A nanobody against an archaeal DUF504 protein

A phenylalanine on a strand of the target, ringed by nonpolar side chains from the binder, was the landmark of this site. The target was a DUF504 domain-containing protein from a Euryarchaeota archaeon, and the binder was a nanobody. All structures and outcomes described here were computed, and none was measured by experiment.

Target sequence: MGEPLFPRDVLNRIKWTSGSSLTRAQVVILHRGAPGDRKKIPGSQIISVGHLFFETTEATIPLHRILEIWYDGKLLFDRGSVRNKESD

Starting nanobody: QVQLQESGGGLVQAGGSLRLSCVASGRISSSDLGVWFRQAPGKERKFVAAISDDLTQFAESVKGRFTISRDNAKNTVHLQMNSLKPEDTAVYYCHSENIDTLREYWGKGTQVTVSS

The predicted pose of the binder on its target:
């Protein structure tokens, strides 16, 4: 079993890499009750990224609920491609 | 399915300590997210602490005063609360989330009251 890509590392790389900014990122989370059970969170709303949760202006959200991370239109993280055993 | 039950709440003087326990009645992996939230009267539910494997995270307001641990053999997550303050008064909820399926479970809560 290989190691999954950790979304925390992706978010921190965007936050701390020179020339990058979370304001150019978009995070898609699992959010039951929303259309398709997904919710888009603009990176500009992210206040902090912890070990297990990240904090936004609206809520504190588990990192493992992150389904996708986009930066400047490029997909940087996809939970499905990190071997979540959904393939058949 | 998993049912969560909190225990250990009660009334304590400021500066005192309490230890909360959350017992799960089903299969739980050590990698599953174990979380404590709290809700003070008239306020929104707030994150307190979490554990997954050897990783922990705490809300800023409780760092250095609270610790969290998991006893996998007993399917139990503990929250040790030291140096308690009146602002810690709340109903404390245990929450668990399966890291693969994202299924979540909630306890019914246990009241913690810290007198000045």
């Amino acid at each position: 079993m290989g190691e999954p890509l950790f979304p925390r590392d992706v978010l921190n790389r965007i936050k701390w890499t020179s020339g990058s900014s979370l304001t150019r990122a978009q995070v898609v989370i699992l959010h039951r009750g929303a259309p398709g059970d997904r919710k888009k969170i603009p990176g500009s709303q992210i206040i902090s990224v912890g070990h297990l949760f990240f904090e936004t202006t609206e809520a504190t959200i588990p990192l493992h609920r992150i389904l996708e991370i986009w930066y400047d239109g490029k997909l940087l993280f996809d939970r499905g491609s990190v071997r979540n055993k959904e393939s058949d | 399915q998993v049912q969560l039950q909190e225990s250990g709440g009660g009334l304590v003087q400021a500066g005192g300590s309490l230890r909360l326990s959350c017992v799960a009645s089903g299969r739980i992996s050590s990698s599953d997210l174990g979380v404590w939230f709290r809700q003070a009267p008239g306020k929104e539910r707030k994150f307190v602490a979490a554990i997954s494997d050897d990783l922990t995270q705490f809300a800023e307001s409780v760092k250095g005063r609270f610790t969290i641990s998991r006893d996998n053999a007993k399917n139990t997550v503990h929250l040790q609360m030291n140096s308690l303050k009146p602002e810690d008064t709340a109903v404390y909820y245990c929450h668990s989330e399966n890291i693969d399926t994202l299924r979540e479970y909630w306890g019914k809560g246990t009241q913690v009251t810290v007198s000045s």

Residues are numbered sequentially along each chain, not by an antibody scheme. The phenylalanine, target F53, lay against binder L33, V35, F37, F47, A50 and Q57. The binder's CDR3 loop covered a more basic patch formed by target R32, H64, R65 and R79.

The first round made the CDR3 substitution E97L. The glutamate had rested against target H64 and R65, with a hydrogen bond to the histidine and a salt bridge to the arginine. The variant was predicted to bind worse than the starting design. Leucine touched only target P62, and binder L102 lost its backbone hydrogen bond to target R32. A nonpolar contact apparently could not replace the polar pairing.

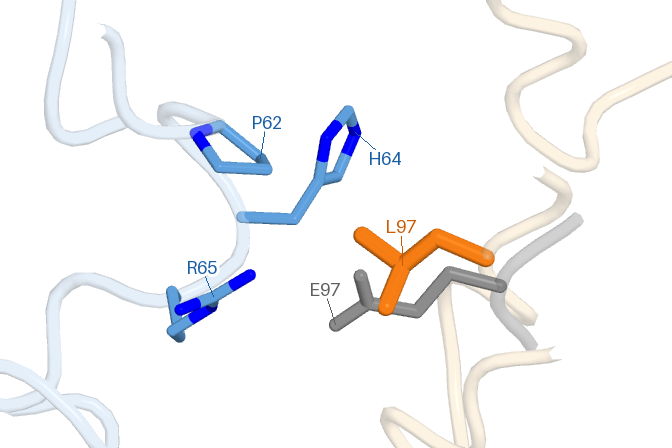
E97L beside target P62, H64 and R65, with the old side chain in gray, the new one in orange and target residues in blue. Dashes in these pictures mark polar contacts in a single prediction; the text counts only contacts that most of the models share.

Round two tried L33P in CDR1, where leucine had spanned target L52, F53, P62 and H64. It scored below the starting design. Proline kept only the H64 contact, probably because its compact ring could not reach across the hydrophobic surface.

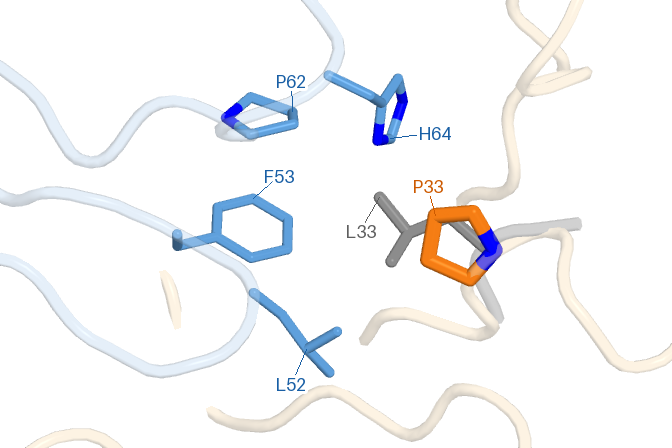
L33P with target L52, F53, P62 and H64.

Round three combined E97Y+I99W. Besides the glutamate paired with target H64 and R65, this replaced an isoleucine that touched H64 and hydrogen-bonded through its backbone to target R79. Predicted affinity was far lower, and the binder could not be placed reliably. Lost charge or added bulk may have been responsible, but the two substitutions could not be judged separately.

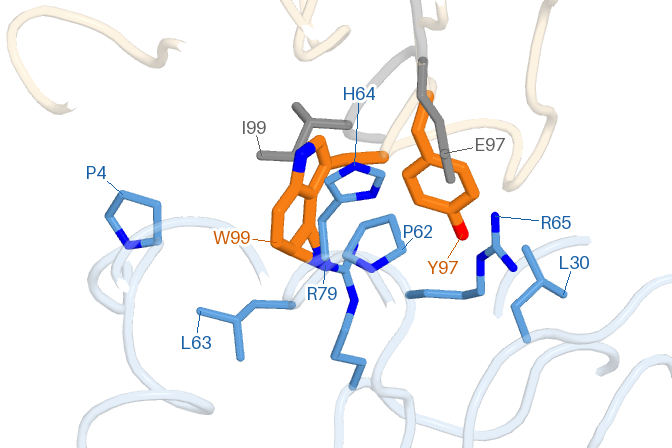
E97Y+I99W among target residues including P4, H64, R65 and R79.

In round four, E97Y+E104Y replaced both glutamates that formed salt bridges with target R65; E104 had also paired with target R32. The variant scored far below the starting design and gave no dependable model of the complex. Removing so much negative charge opposite the arginines was a plausible cause.

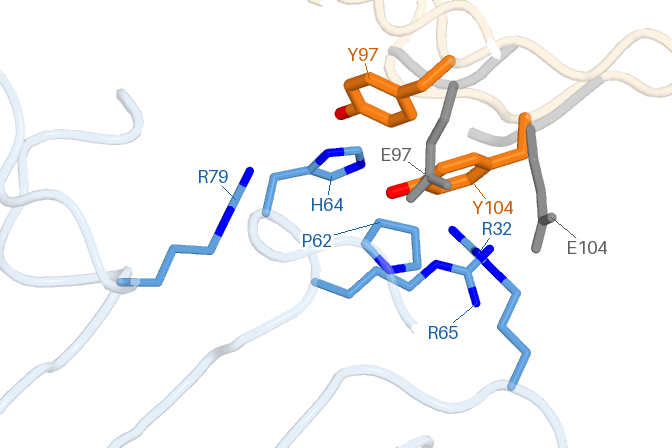
E97Y+E104Y laid onto the earlier design's pose, near target R32, H64 and R65.

Round five tested I99E, changing the side chain that leaned on target H64. Predicted affinity was about the same, and the substitution was not kept. The H64 contact disappeared, but the hydrogen bond to target R79 survived, presumably because it came from the backbone.

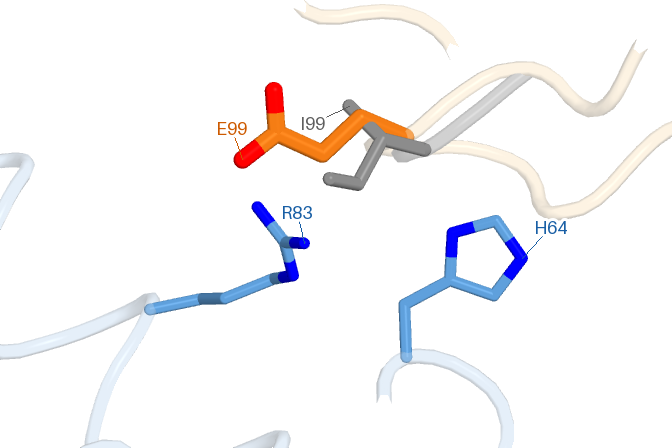
I99E with target H64 and R83.

Round six, E97K, reversed the charge of the binder residue bonded to target H64 and R65. This was expected to hurt greatly. The binding geometry became uncertain, though repulsion between lysine and R65 would fit the result. Every variant lacking E97 had fared poorly, suggesting that the basic patch favored an acidic partner there.

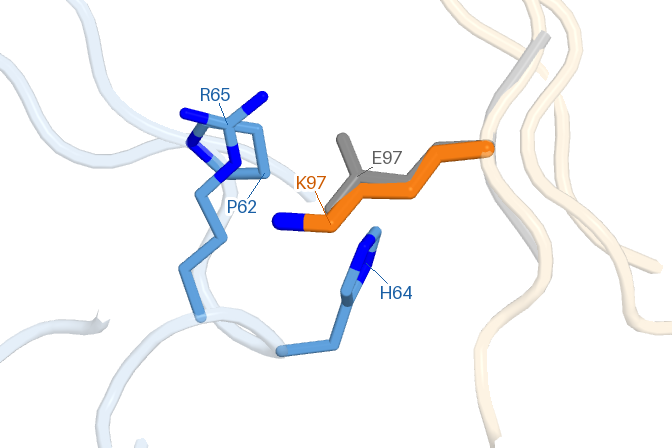
E97K laid onto the earlier design's pose, with target P62, H64 and R65.

Round seven moved to CDR2 with Q57Y. The glutamine had lain against target G50 and F53 and hydrogen-bonded to the backbone of target H51, L52 and F53. The variant was predicted to bind far worse, and its contacts could not be assigned with confidence. A rigid aromatic ring probably could not reproduce the bonds that a slender amide made to the main chain.

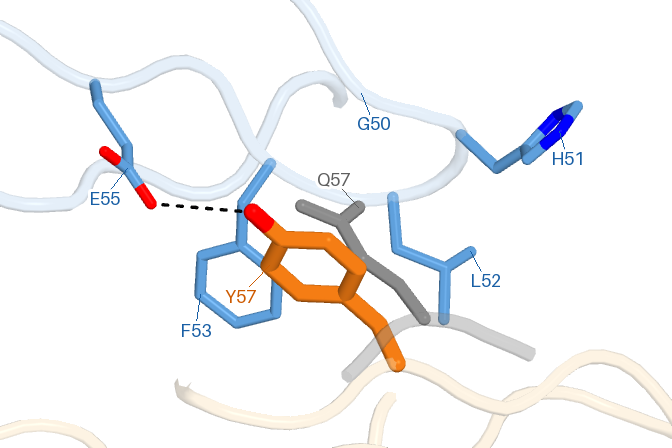
Q57Y with target G50, H51, L52, F53 and E55.

Round eight introduced L33Y+V35W in CDR1. Both original residues had touched target F53, and L33 also met target L52, P62 and H64. The pair scored far below the starting design, with no trustworthy placement on the target. The larger rings may have crowded the space that received F53, although neither was tested alone.

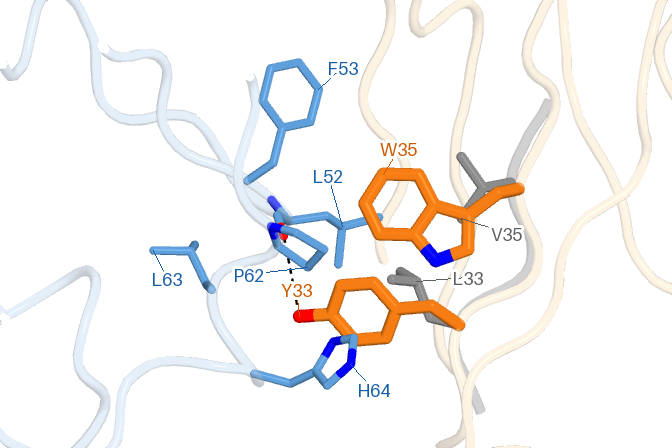
L33Y+V35W with target L52, F53, P62, L63 and H64.

In round nine, I99V shortened the side chain next to target H64. Predicted affinity was essentially unchanged, so the starting design stayed in place. Like glutamate, valine gave up the H64 contact and retained the backbone bond to target R79, implying that this side chain mattered little at that stage.

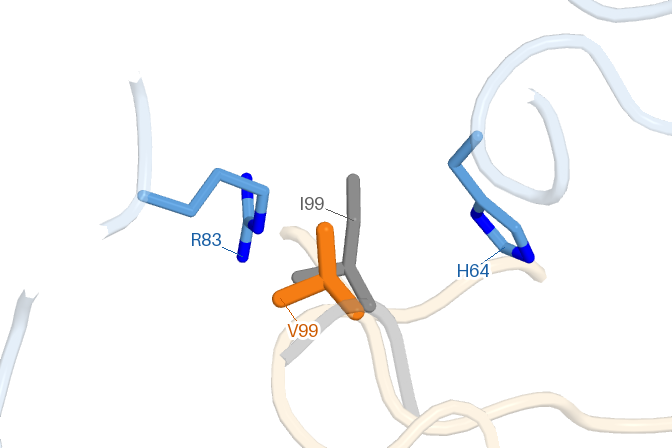
I99V with target H64 and R83.

Round ten made L102F in CDR3. The leucine had contacted target L30, H64 and R79, with a backbone hydrogen bond to target R32. The variant was predicted to bind better and became the best design so far. Phenylalanine kept those packing partners and added target R65, although the R32 bond was absent from this model. Its broad ring probably fitted more fully among the target's leucine, histidine and arginines, all of which can pack well against an aromatic face.

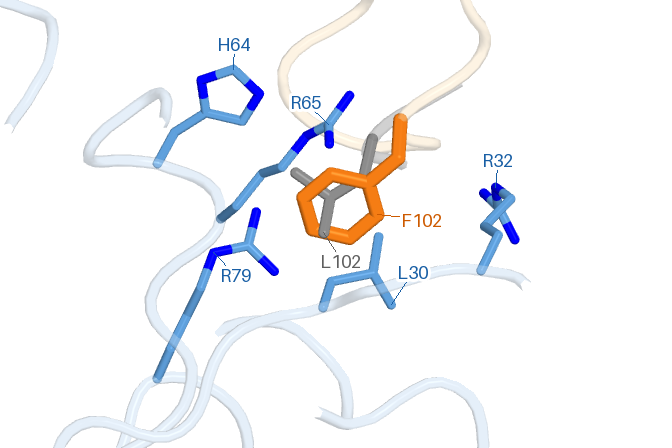
L102F with target L30, R32, H64, R65 and R79.

Round eleven added I28L+S52L to that design. Binder I28, in CDR1, had made no lasting contact with the target, while binder S52, in CDR2, touched target L52. The pair scored above the best design so far, and both were carried forward. Binder L28 still had no stable partner, and the binder's new L52 lay against the target's L52. Elsewhere, binder L33 lost contact with target P62 and H64, and binder F102 with target R65. Leucine against leucine was a plausible source of the gain, but neither substitution was isolated.

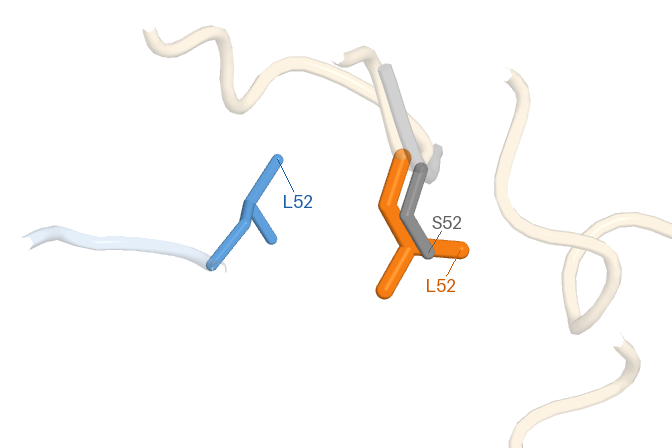
The binder's S52L substitution beside target L52.

Round twelve tried F102N, replacing the ring that now sat against target L30, H64 and R79. Predicted affinity was lower. Asparagine reached only L30 and seemed too small and polar for this space.

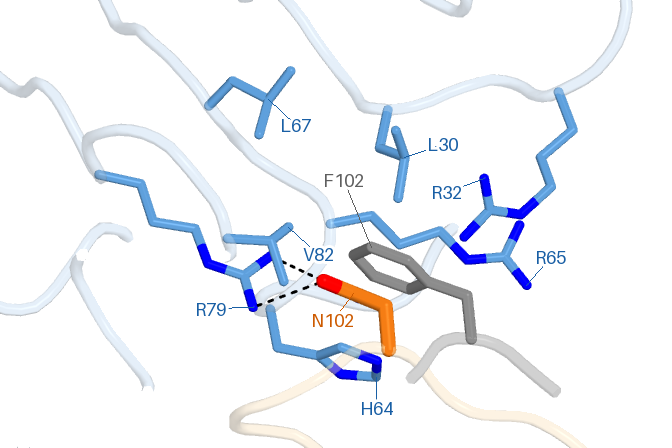
F102N among target residues including L30, H64, R65 and R79.

Round thirteen made D100Y in CDR3, where aspartate had engaged the target only through a backbone hydrogen bond to R79. The substitution was expected to help and joined the best design so far. Tyrosine preserved that bond and settled against target P4. Binder I99 also gained contact with P4, and binder F102 regained target R65. Aromatic rings often stack favorably on proline, which may explain the improvement.

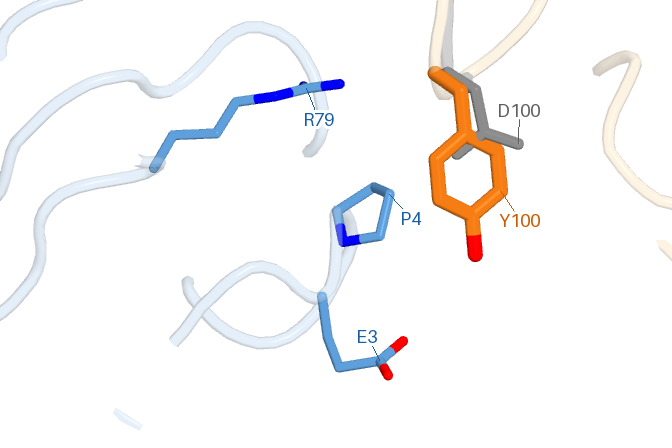
D100Y with target E3, P4 and R79, the old binder laid onto the new pose.

Round fourteen tested I99S. By then the isoleucine touched target P4 and H64 and still made its backbone bond to target R79. The variant scored far below the best design so far. Serine retained all these contacts, so they did not explain the drop. Elsewhere, binder Y100 lost its backbone bond to R79, and binder L33 exchanged target L52 for H64. Isoleucine may have helped support the loop once Y100 was present, whereas the neutral glutamate and valine substitutions had been tried without that tyrosine.

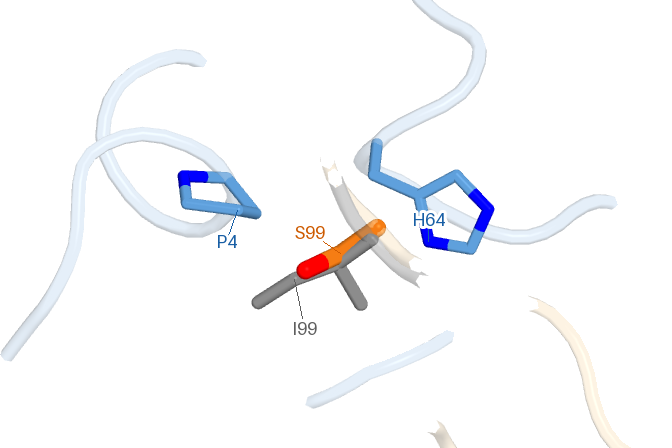
I99S with target P4 and H64.

Round fifteen, Q57E, put an acid in place of the amide bonded to the backbone of target H51, L52 and F53. The variant was predicted to bind worse. Glutamate still hydrogen-bonded to those residues and touched target G50, but its other packing shifted from F53 to L52. Burying a charge, and losing the amide's ability to donate hydrogen bonds, may have been the cost.

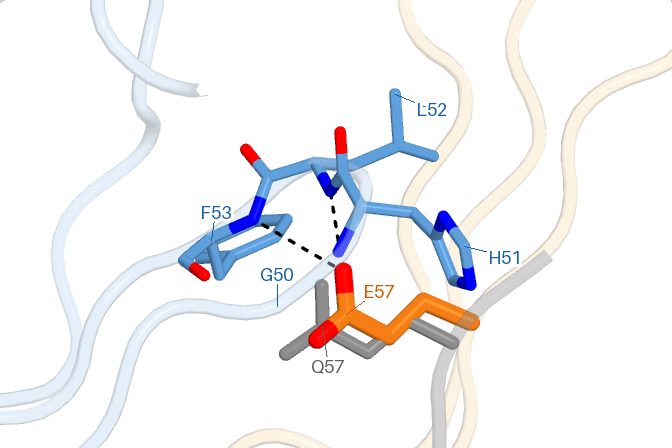
Q57E with target G50, H51, L52 and F53.

Round sixteen made F102G. In the best design so far, the phenylalanine contacted target L30, H64, R65 and R79, and its backbone bonded to target R32. Predicted affinity was far lower. Glycine held no persistent contact, and binder Y100 lost its bond to R79, suggesting that the ring also steadied the neighboring loop.

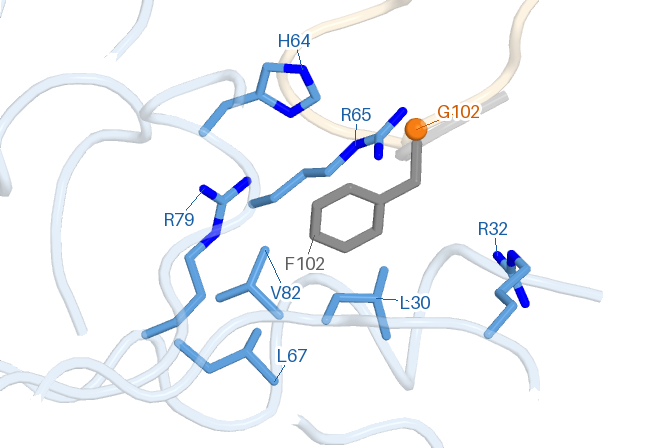
F102G near target L30, R32, H64, R65 and R79.

Round seventeen combined Q57V+N98A. Binder Q57 had bonded to the target backbone from H51 to F53, whereas binder N98 only grazed target H64. The pair was expected to hurt severely, and no reliable complex emerged. Valine's side chain cannot form hydrogen bonds, which offered a likely reason, though a contribution from N98A could not be excluded.

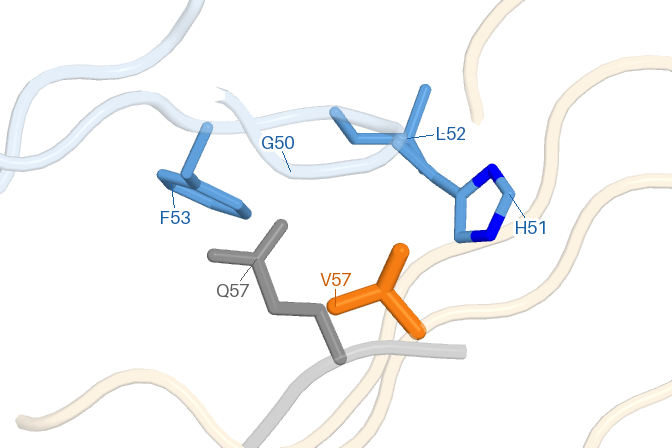
Q57V with target G50, H51, L52 and F53.

Round eighteen repeated F102N with Y100 now present, again removing the ring from among target L30, H64, R65 and R79. It scored below the best design so far. Asparagine once more touched only L30, and a new contact between binder Y100 and target K85 apparently did not compensate.

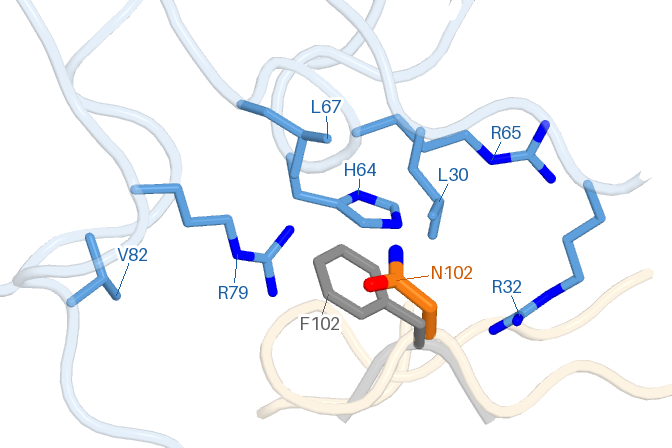
F102N near target L30, R32, H64, R65 and R79.

Round nineteen tried Y100D+F102E, placing acids where tyrosine had met target P4 and phenylalanine had lain between target L30 and the basic patch. The variant was predicted to bind far worse. Binder E102 touched L30 and formed a salt bridge with target R79, but binder D100 only brushed R79, and binder I99 lost its backbone bond to it. The new charge pair seemed a poor exchange for the lost aromatic packing and backbone bonds.

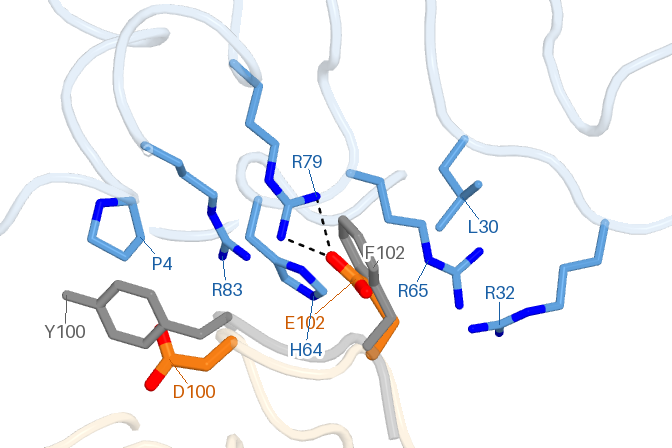
Y100D+F102E among target residues including P4, L30, H64 and R79.

The best design overall came from round thirteen and carried I28L+S52L+D100Y+L102F. It was predicted to bind far better than the starting nanobody, and its interface was modelled with confidence.

Final nanobody: QVQLQESGGGLVQAGGSLRLSCVASGRLSSSDLGVWFRQAPGKERKFVAAILDDLTQFAESVKGRFTISRDNAKNTVHLQMNSLKPEDTAVYYCHSENIYTFREYWGKGTQVTVSS

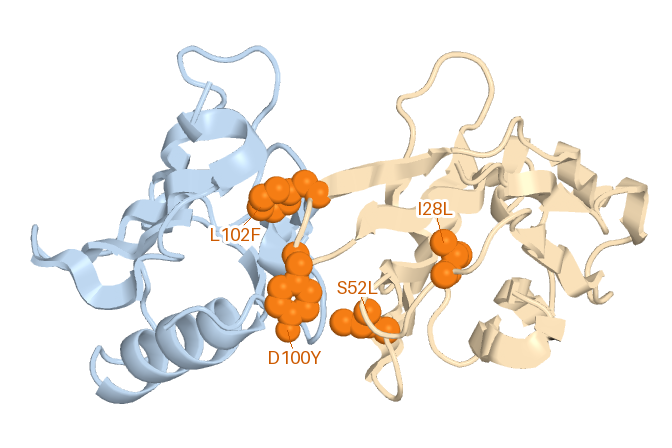
The whole final complex, with the target in pale blue, the binder in pale orange and the side chains of I28L+S52L+D100Y+L102F as orange spheres.

The predictions favored a nonpolar cradle for target F53 and L52, built from binder L33, V35, F37, F47, A50 and L55, with leucine at binder position 52 a possible further help. They favored a neutral amide at binder 57 for the target backbone, and glutamate at binder 97 for target H64 and R65. Binder E104 also paired with the target's arginines, though it was never changed alone. In CDR3, they preferred aromatic rings at 100, against target P4, and at 102, against target L30 and the basic patch, with isoleucine retained at 99. They disfavored proline at 33, large rings together at 33 and 35, every tested replacement of Q57 or E97, serine at 99 beside Y100, and small or polar side chains at 102.